The target was a HeH/LEM domain-containing protein from Staphylococcus.

Target sequence: MSEYIAKANILFDGAVYFTGETLHLTDADASRIKRYIEPINKKTKQPQPQPTKVDYNELTTSELKKLVEERNLDVVATGKNGSPIKADYVKALEQSDE

Starting nanobody, numbered sequentially along the chain: QVQLVESGGGLVQAGGSLRLACIASGRLDDFLLMAWFRQAPGKEREFVAAIDIRDDSTYYGESVKGRFTISRDNAKNTVYLQMNRLKPEDTAVYFCAAEDPTPYNIVVLEEMDFWGQGTQVTVSS

Co-folded model of the target and the binder:
Amino acid sequence: MSEYIAKANILFDGAVYFTGETLHLTDADASRIKRYIEPINKKTKQPQPQPTKVDYNELTTSELKKLVEERNLDVVATGKNGSPIKADYVKALEQSDE
Amino acid sequence: QVQLVESGGGLVQAGGSLRLACIASGRLDDFLLMAWFRQAPGKEREFVAAIDIRDDSTYYGESVKGRFTISRDNAKNTVYLQMNRLKPEDTAVYFCAAEDPTPYNIVVLEEMDFWGQGTQVTVSS
């Protein structure tokens, strides 16, 4: 799901979202009402709860490690003791998405 | 063609009550959602209340929550709006609206498929 700003009053999932409010929609739902919503690019200093399509820098190292393991990615460690740091996990995940 | 006919409007003193009715030419169970809107002179149309025909979930605009109640009677193909503790600010033309079923759970309320012609409600102080 992605974040959108309502440009109209929208009834979705048992709630009314008034104009200017934020709602979370799948890509399919968003395309159906594209004229009545505006996408939010995720770059704010005060983010809401974690979206599905995330900036990997916003995840904890434990969450990143889990993703790397699930995707069978190799992580190049750049940490002081030969240990991977958060940036190493983020790099591996971003490269896998390309 | 679906027709929606509103009735029950009129003049009422502040603090009073009215019940609006919206009679559909077809069966209520053929719709996804029915709703009430209102428009005061010089203002944009405002969402008032909606009822999901499948499960009777109800939704209200903030200015009417706690005072208005939407309900339905399938035997009469009628949706009601019970308006209590009316204020002069409730003065408007009230419209009934209906939405055809869709395979997804999302409705843009300003874009309902069918609209009635409206009934005037005037609340005097």

All structures and all effects of sequence changes described here were computed, not measured.

## Step 1: Position 108

The first edit was Val108 to Tyr, in the binder's CDR3 loop, where valine rested against target Ile33 and Tyr36. It greatly weakened predicted binding, so the starting design remained the template, the best design so far and the basis for each new edit.

The variant had no reliable bound pose. The aromatic ring was probably too large for a space that suited valine.

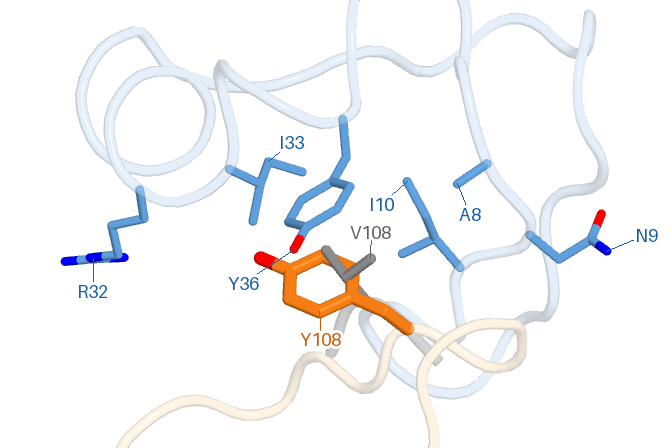
Val108 to Tyr near target Ile33 and Tyr36, with the old side chain gray, the new one orange and target residues blue. Dashes in these pictures mark polar contacts in a single prediction; the text counts only contacts that most of the models share.

## Step 2: Positions 57, 105, 106 and 107

This step combined Ser57 to Arg, Asn105 to Pro, Ile106 to Thr and Val107 to Asn. Ser57 had no stable contact, Asn105 grazed target Leu11, Phe12 and Asp13, Ile106 lay against target Phe12 and Ile33, and Val107 hydrogen-bonded to target Leu11, backbone to backbone. In the model, the combination appeared to impair binding, and it was dropped.

The binder's placement became uncertain. Polar threonine may have suited the hydrophobic patch poorly, but no edit was isolated.

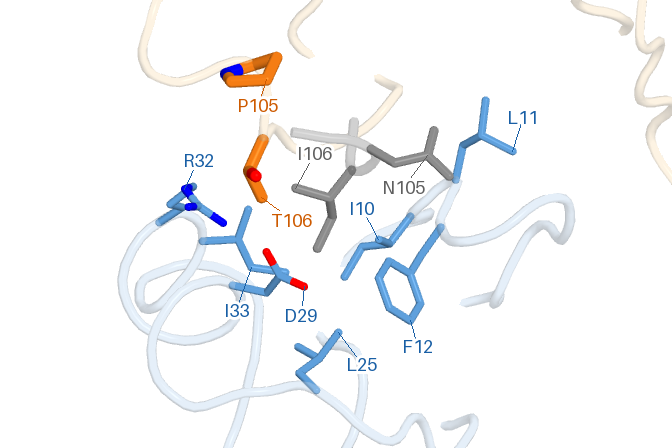
Ile106 to Thr and Asn105 to Pro, overlaid on the template's pose near target Phe12 and Ile33.

## Step 3: Positions 105, 106, 107 and 109

The edits were Asn105 to Glu, Ile106 to Ser, Val107 to Ile and Leu109 to Asp. Besides the loop positions just described, they included Leu109, which paired its backbone with target Asn9 and leaned on Asn9 and Val16. The set severely impaired predicted binding and was discarded.

No dependable pose emerged. Serine and aspartate both removed nonpolar surface, a plausible cost, though the blame could not be apportioned.

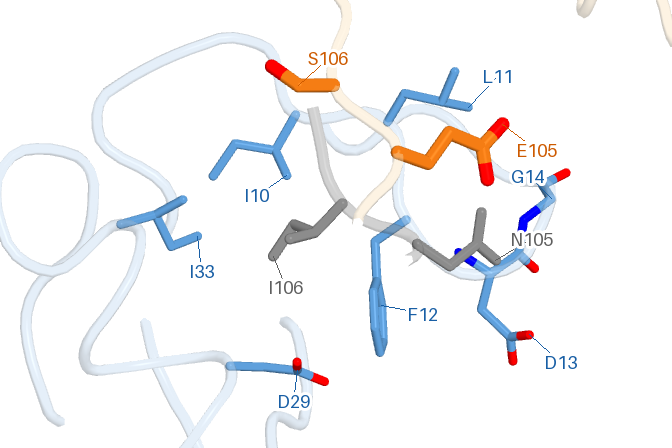
Ile106 to Ser and Asn105 to Glu, overlaid on the template's pose near target Phe12, Asp13 and Ile33.

## Step 4: Position 107

Val107 to Met altered a residue that held target Leu11 through its backbone. Against the template, predicted binding was roughly a tie, and valine stayed.

Methionine preserved the hydrogen bond and added side-chain contact with Leu11, while binder Asn105 gained a backbone bond to target Asp13. Backbone pairing can accommodate different side chains, which may explain the tolerance. The extra contacts brought no evident benefit.

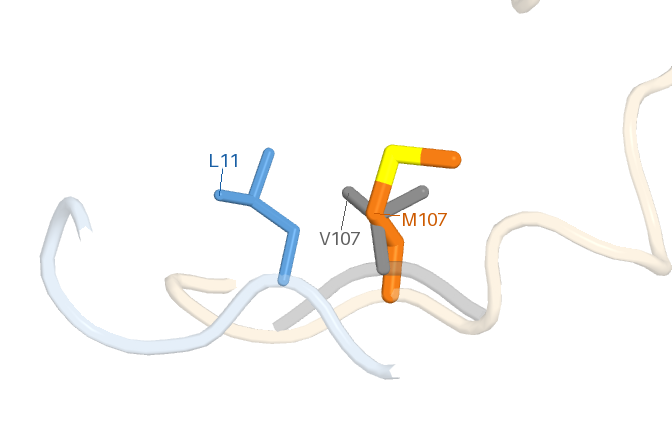
Val107 to Met beside target Leu11.

## Step 5: Positions 33, 59, 107 and 110

Leu33 to Ile, Tyr59 to Ala, Val107 to Ala and Glu110 to Asp were made together. Binder Leu33 (CDR1), Tyr59 (CDR2) and Val107 all met target Leu11, and Tyr59 also covered target Gly14 and Val16. Glu110 hydrogen-bonded to target Asn9, including its backbone. These edits were predicted to impair binding badly and were not kept.

The model could not place the variant with confidence. Losing the tyrosine ring and shortening the acidic side chain were both possible causes.

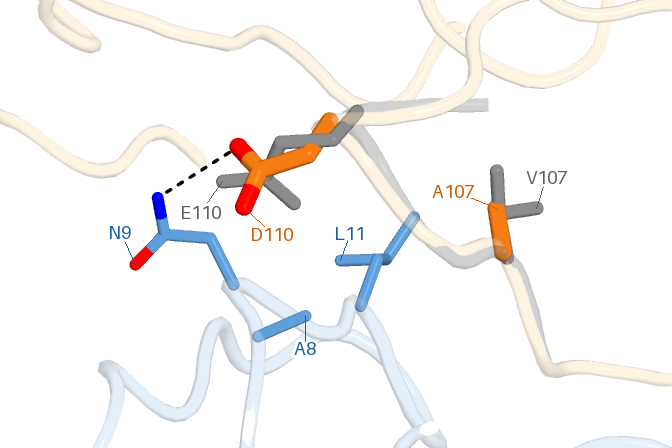
Glu110 to Asp and Val107 to Ala near target Ala8, Asn9 and Leu11.

## Step 6: Position 111

Glu111 to Met replaced a CDR3 residue that lay against target Tyr36 and hydrogen-bonded to it. Carrying methionine, the binder was predicted to hold about as well as the template, which was retained.

The hydrogen bond disappeared but the packing survived, and binder Asn105 again gained a backbone bond to target Asp13. The bond to Tyr36 seemed dispensable, perhaps because water competes for such interactions.

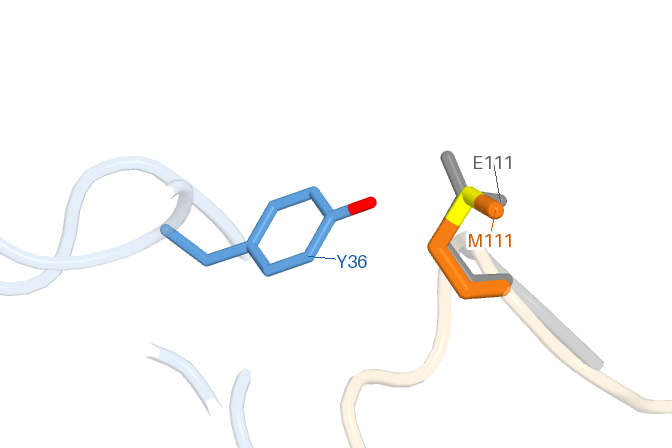
Glu111 to Met beside target Tyr36.

## Step 7: Position 109

Leu109 to Tyr changed the residue that paired with target Asn9 and rested on Val16. The edit sharply weakened predicted binding and was rejected.

No trustworthy pose remained. The site seemed particular about shape, and a rigid ring may have been unable to fit while the backbone stayed paired.

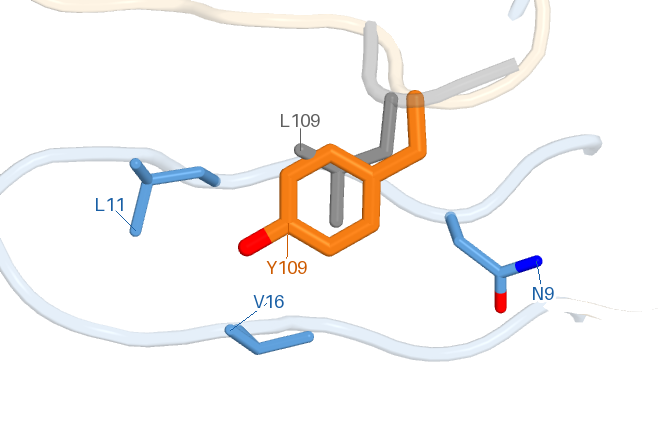
Leu109 to Tyr near target Asn9, Leu11 and Val16.

## Step 8: Positions 33, 59, 109 and 110

This variant carried Leu33 to Gln, Tyr59 to Leu, Leu109 to Asp and Glu110 to Ala. The first pair of residues had touched target Leu11, and the second had gripped target Asn9. Modeled binding appeared greatly impaired, so the template stood.

The complex had no dependable arrangement. Charge beside target Val16 and the loss of glutamate's hydrogen bonding could each have contributed.

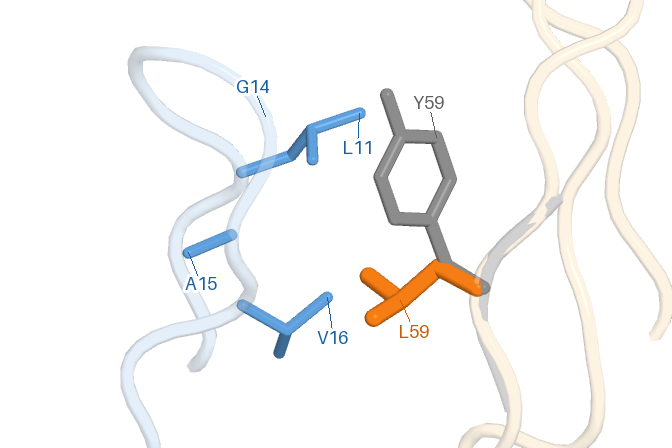
Tyr59 to Leu, overlaid on the template's pose near target Leu11, Gly14 and Val16.

## Step 9: Position 109

Leu109 to Val put a shorter hydrophobic side chain where leucine met target Asn9 and Val16. This edit strongly impaired predicted binding, and leucine stayed.

Again the pose was unresolved. Valine branches next to the backbone and has less reach. With both a larger and a smaller residue disfavored, the site apparently needed leucine's shape as well as its hydrophobicity.

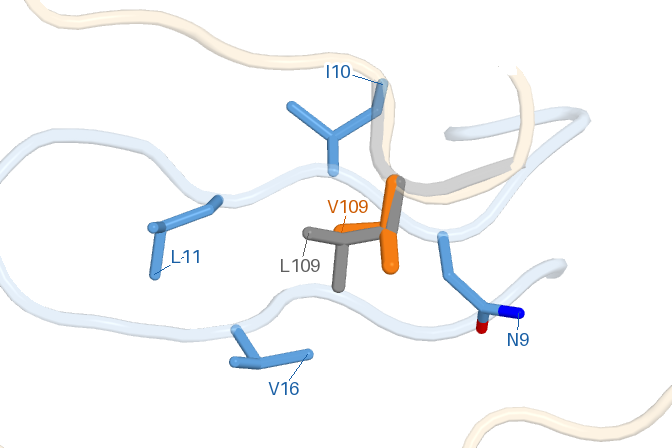
Leu109 to Val near target Asn9, Leu11 and Val16.

## Step 10: Positions 57, 106, 107 and 112

The edits were Ser57 to Arg, Ile106 to Val, Val107 to Leu and Met112 to Leu. Ser57 and Met112 had no lasting target contacts, Ile106 sat on target Phe12 and Ile33, and Val107 paired with target Leu11. In predicted binding, the advantage went to the variant, which became the template with all four edits.

Val106 kept isoleucine's partners and also met target Asp29. Leu107 retained the backbone bond and packed against Leu11, while binder Leu33 largely lost that contact. Arg57 brushed target Gly14, and Leu112 made no stable contact. A better nonpolar fit along CDR3 was plausible, but no edit could be credited alone, and similar packing by Met107 had not helped.

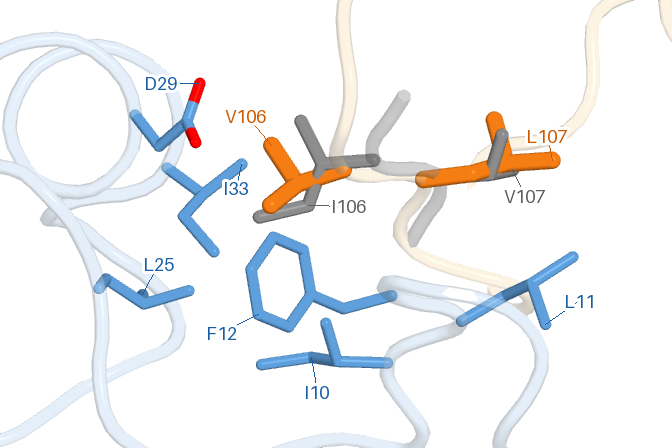
Ile106 to Val and Val107 to Leu near target Leu11, Phe12, Asp29 and Ile33.

## Step 11: Position 33

Leu33 to Val shortened a CDR1 residue that now only skimmed target Leu11. The edit was predicted to improve binding, and it was carried forward.

Valine made equally little contact, but other binder residues adjusted. Leu32 settled against target Leu11, while Tyr59 left Leu11, reached target Phe18 and hydrogen-bonded to the backbone of target Gly14. The benefit was likely indirect, with the smaller residue letting others seat better.

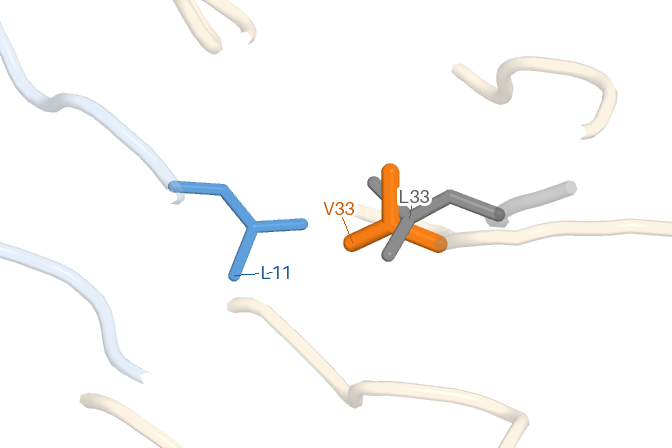
Binder Leu33 to Val beside target Leu11.

## Step 12: Position 100

Asp100 to Leu changed a CDR3 residue with no persistent target contact. With leucine, the design was predicted to be a stronger binder, and it became the template.

Leucine made no steady contact either, so the contacts did not explain the gain. An effect on the loop's own conformation was one possibility.

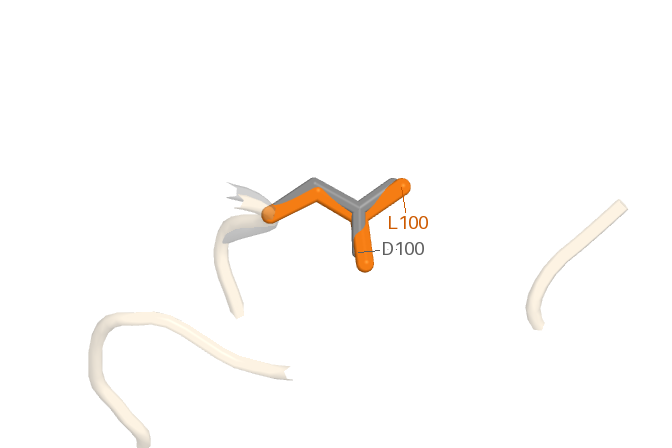
Asp100 to Leu, with no target residue close enough to be drawn.

## Step 13: Positions 52, 59, 108 and 109

This step joined Asp52 to Ile, Tyr59 to Val, Val108 to Leu and Leu109 to Ser. Asp52 lightly touched target Leu11 and Gly14, and Tyr59 bonded to Gly14 and covered target Ala15, Val16 and Phe18. Val108 met target Ile33 and Tyr36, and Leu109 met target Asn9 and Val16. The edits greatly weakened predicted binding and were dropped.

No convincing pose was found. Positions 108 and 109 had each been sensitive alone, and valine could not supply tyrosine's ring or hydroxyl, so several causes were possible.

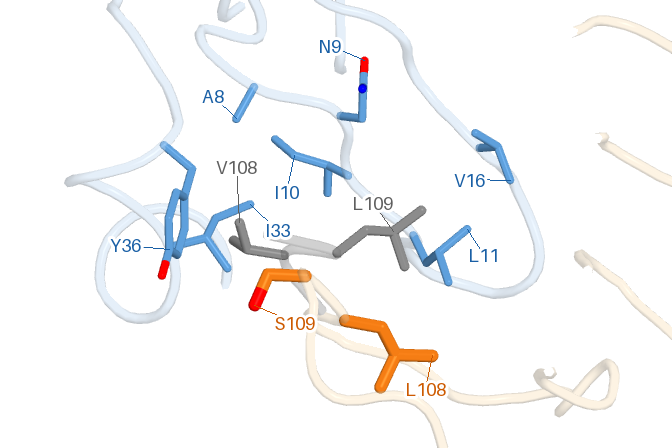
Val108 to Leu and Leu109 to Ser near target Asn9, Val16, Ile33 and Tyr36.

## Step 14: Positions 29, 55, 105 and 107

The binder received Asp29 to Ser, Asp55 to Ser, Asn105 to Pro and Leu107 to Arg. Neither aspartate had a stable target contact. Asn105 rested on target Phe12, and Leu107 both paired with and packed against target Leu11. In the model, binding appeared heavily impaired, and the template was unchanged.

The serines stayed out of contact, and Pro105 met target Asp29 instead of Phe12. Arg107 kept the backbone bond but lost the packing. Poorer coverage of Leu11 and Phe12 may have mattered, though the edits were not separated.

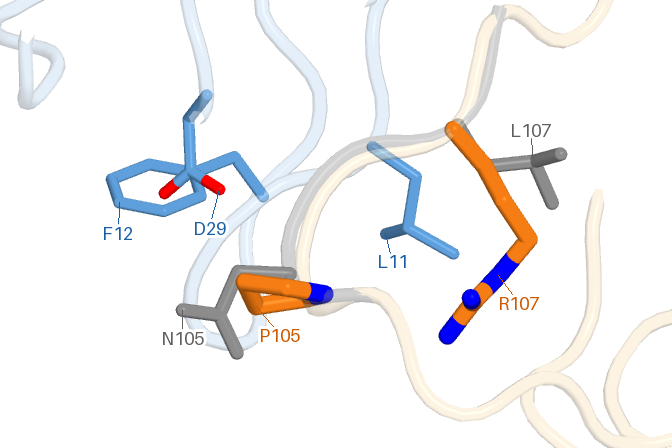
Leu107 to Arg and Asn105 to Pro near target Leu11, Phe12 and Asp29.

## Step 15: Position 32

Leu32 to Asp replaced the CDR1 residue that had come to rest on target Leu11. It impaired predicted binding by a wide margin and was not adopted.

Aspartate made no lasting contact, and binder Tyr59 returned to Leu11 and lost target Phe18. A carboxylate is a poor partner for leucine, and the edit seemed to undo part of the rearrangement from step 11.

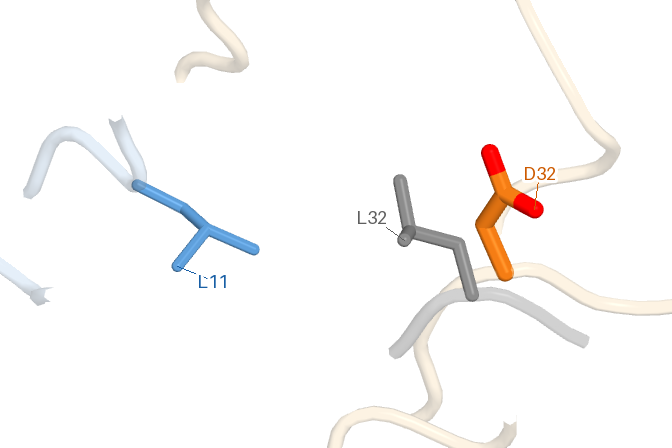
Binder Leu32 to Asp beside target Leu11.

## Step 16: Position 59

Tyr59 to Arg exchanged the side chain that bonded to target Gly14 and spread over Ala15, Val16 and Phe18. In predicted binding, the template held a large advantage and was kept.

Arginine retained only Val16, and binder Val33 replaced Leu32 against target Leu11. This surface probably favored a broad ring with a hydroxyl, which none of the replacements tried here provided.

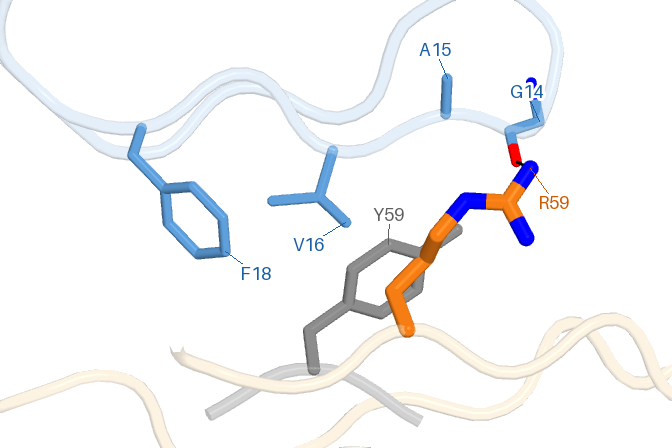
Tyr59 to Arg near target Gly14, Ala15, Val16 and Phe18.

## Step 17: Positions 52, 104, 107 and 109

The edits were Asp52 to Glu, Tyr104 to Lys, Leu107 to Pro and Leu109 to Met. Asp52 skimmed target Leu11 and Gly14, Tyr104 lay against target Arg32, and the leucines paired with target Leu11 and Asn9. The combination was predicted to impair binding severely and was discarded.

The pose was uncertain. Proline lacks the amide hydrogen used in backbone pairing, and lysine could repel Arg32, but neither was tested alone.

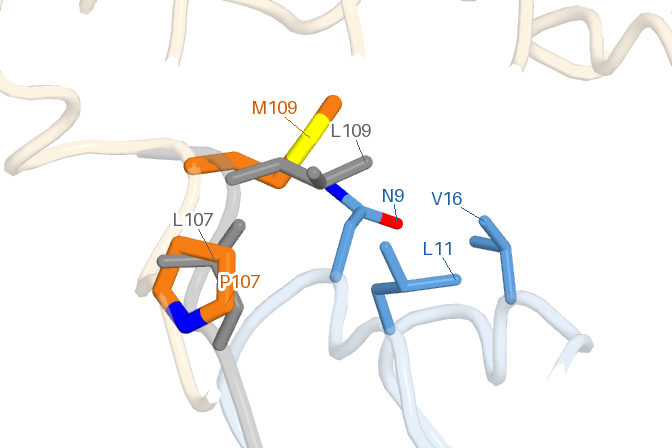
Leu109 to Met and Leu107 to Pro, overlaid on the template's pose near target Asn9, Leu11 and Val16.

## Step 18: Position 104

Tyr104 to Arg replaced the CDR3 ring lying against target Arg32. Carrying arginine, the design was predicted to be a weaker binder, so tyrosine stayed.

Arg104 still touched Arg32 but brought like charges together, while binder Val33 gained contact with target Leu11. Repulsion was the likely cost, since an aromatic face can interact favorably with arginine.

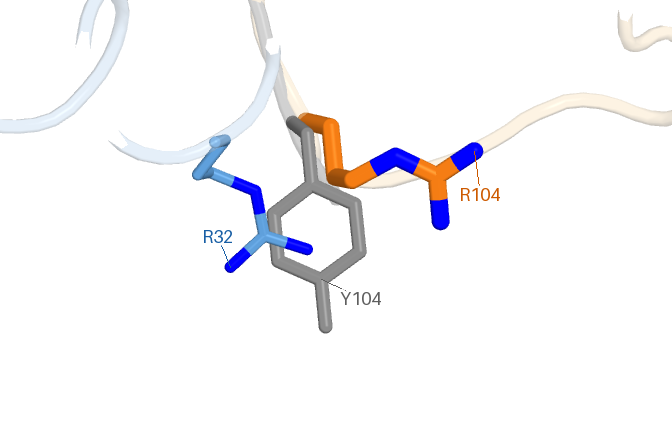
Tyr104 to Arg beside target Arg32.

## What the target favored

The best design came from step 12 and carried Leu33 to Val, Ser57 to Arg, Asp100 to Leu, Ile106 to Val, Val107 to Leu and Met112 to Leu. It was predicted to bind far better than the starting design, with a confidently modeled interface.

Final sequence: QVQLVESGGGLVQAGGSLRLACIASGRLDDFLVMAWFRQAPGKEREFVAAIDIRDDRTYYGESVKGRFTISRDNAKNTVYLQMNRLKPEDTAVYFCAAELPTPYNVLVLEELDFWGQGTQVTVSS

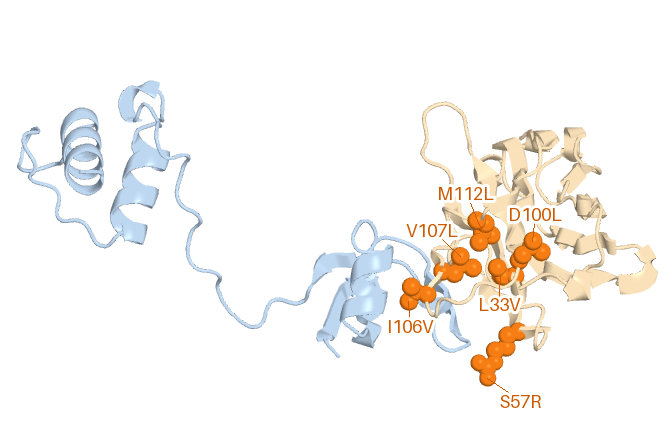
The final complex, with the target pale blue, the binder pale orange and side chains that differ from the start as orange spheres.

The predictions favored a CDR3 paired through the backbones of positions 107 and 109 with target Leu11 and Asn9. Leucine was preferred at 109, while 107 accepted valine, methionine or leucine. Compact hydrophobic residues suited 106 and 108, against target Phe12, Ile33 and Tyr36. Tyr104 suited target Arg32, and Glu110 hydrogen-bonded to Asn9, though it was never varied alone. Position 111 accepted glutamate or methionine.

Outside CDR3, the predictions favored Leu32 on target Leu11, the smaller Val33 beside it, and Tyr59 across target Gly14 to Phe18. In the final model, Arg57 also bonded to the Gly14 backbone, and framework Phe47 rested on target Asn9 and Phe18. Leucine was favored over aspartate at 100 for reasons the contacts did not reveal.

The changes to avoid, by these predictions, were a bulky ring at 108, a larger or smaller residue at 109, negative charge at binder position 32, loss of the tyrosine at 59, and positive charge facing target Arg32.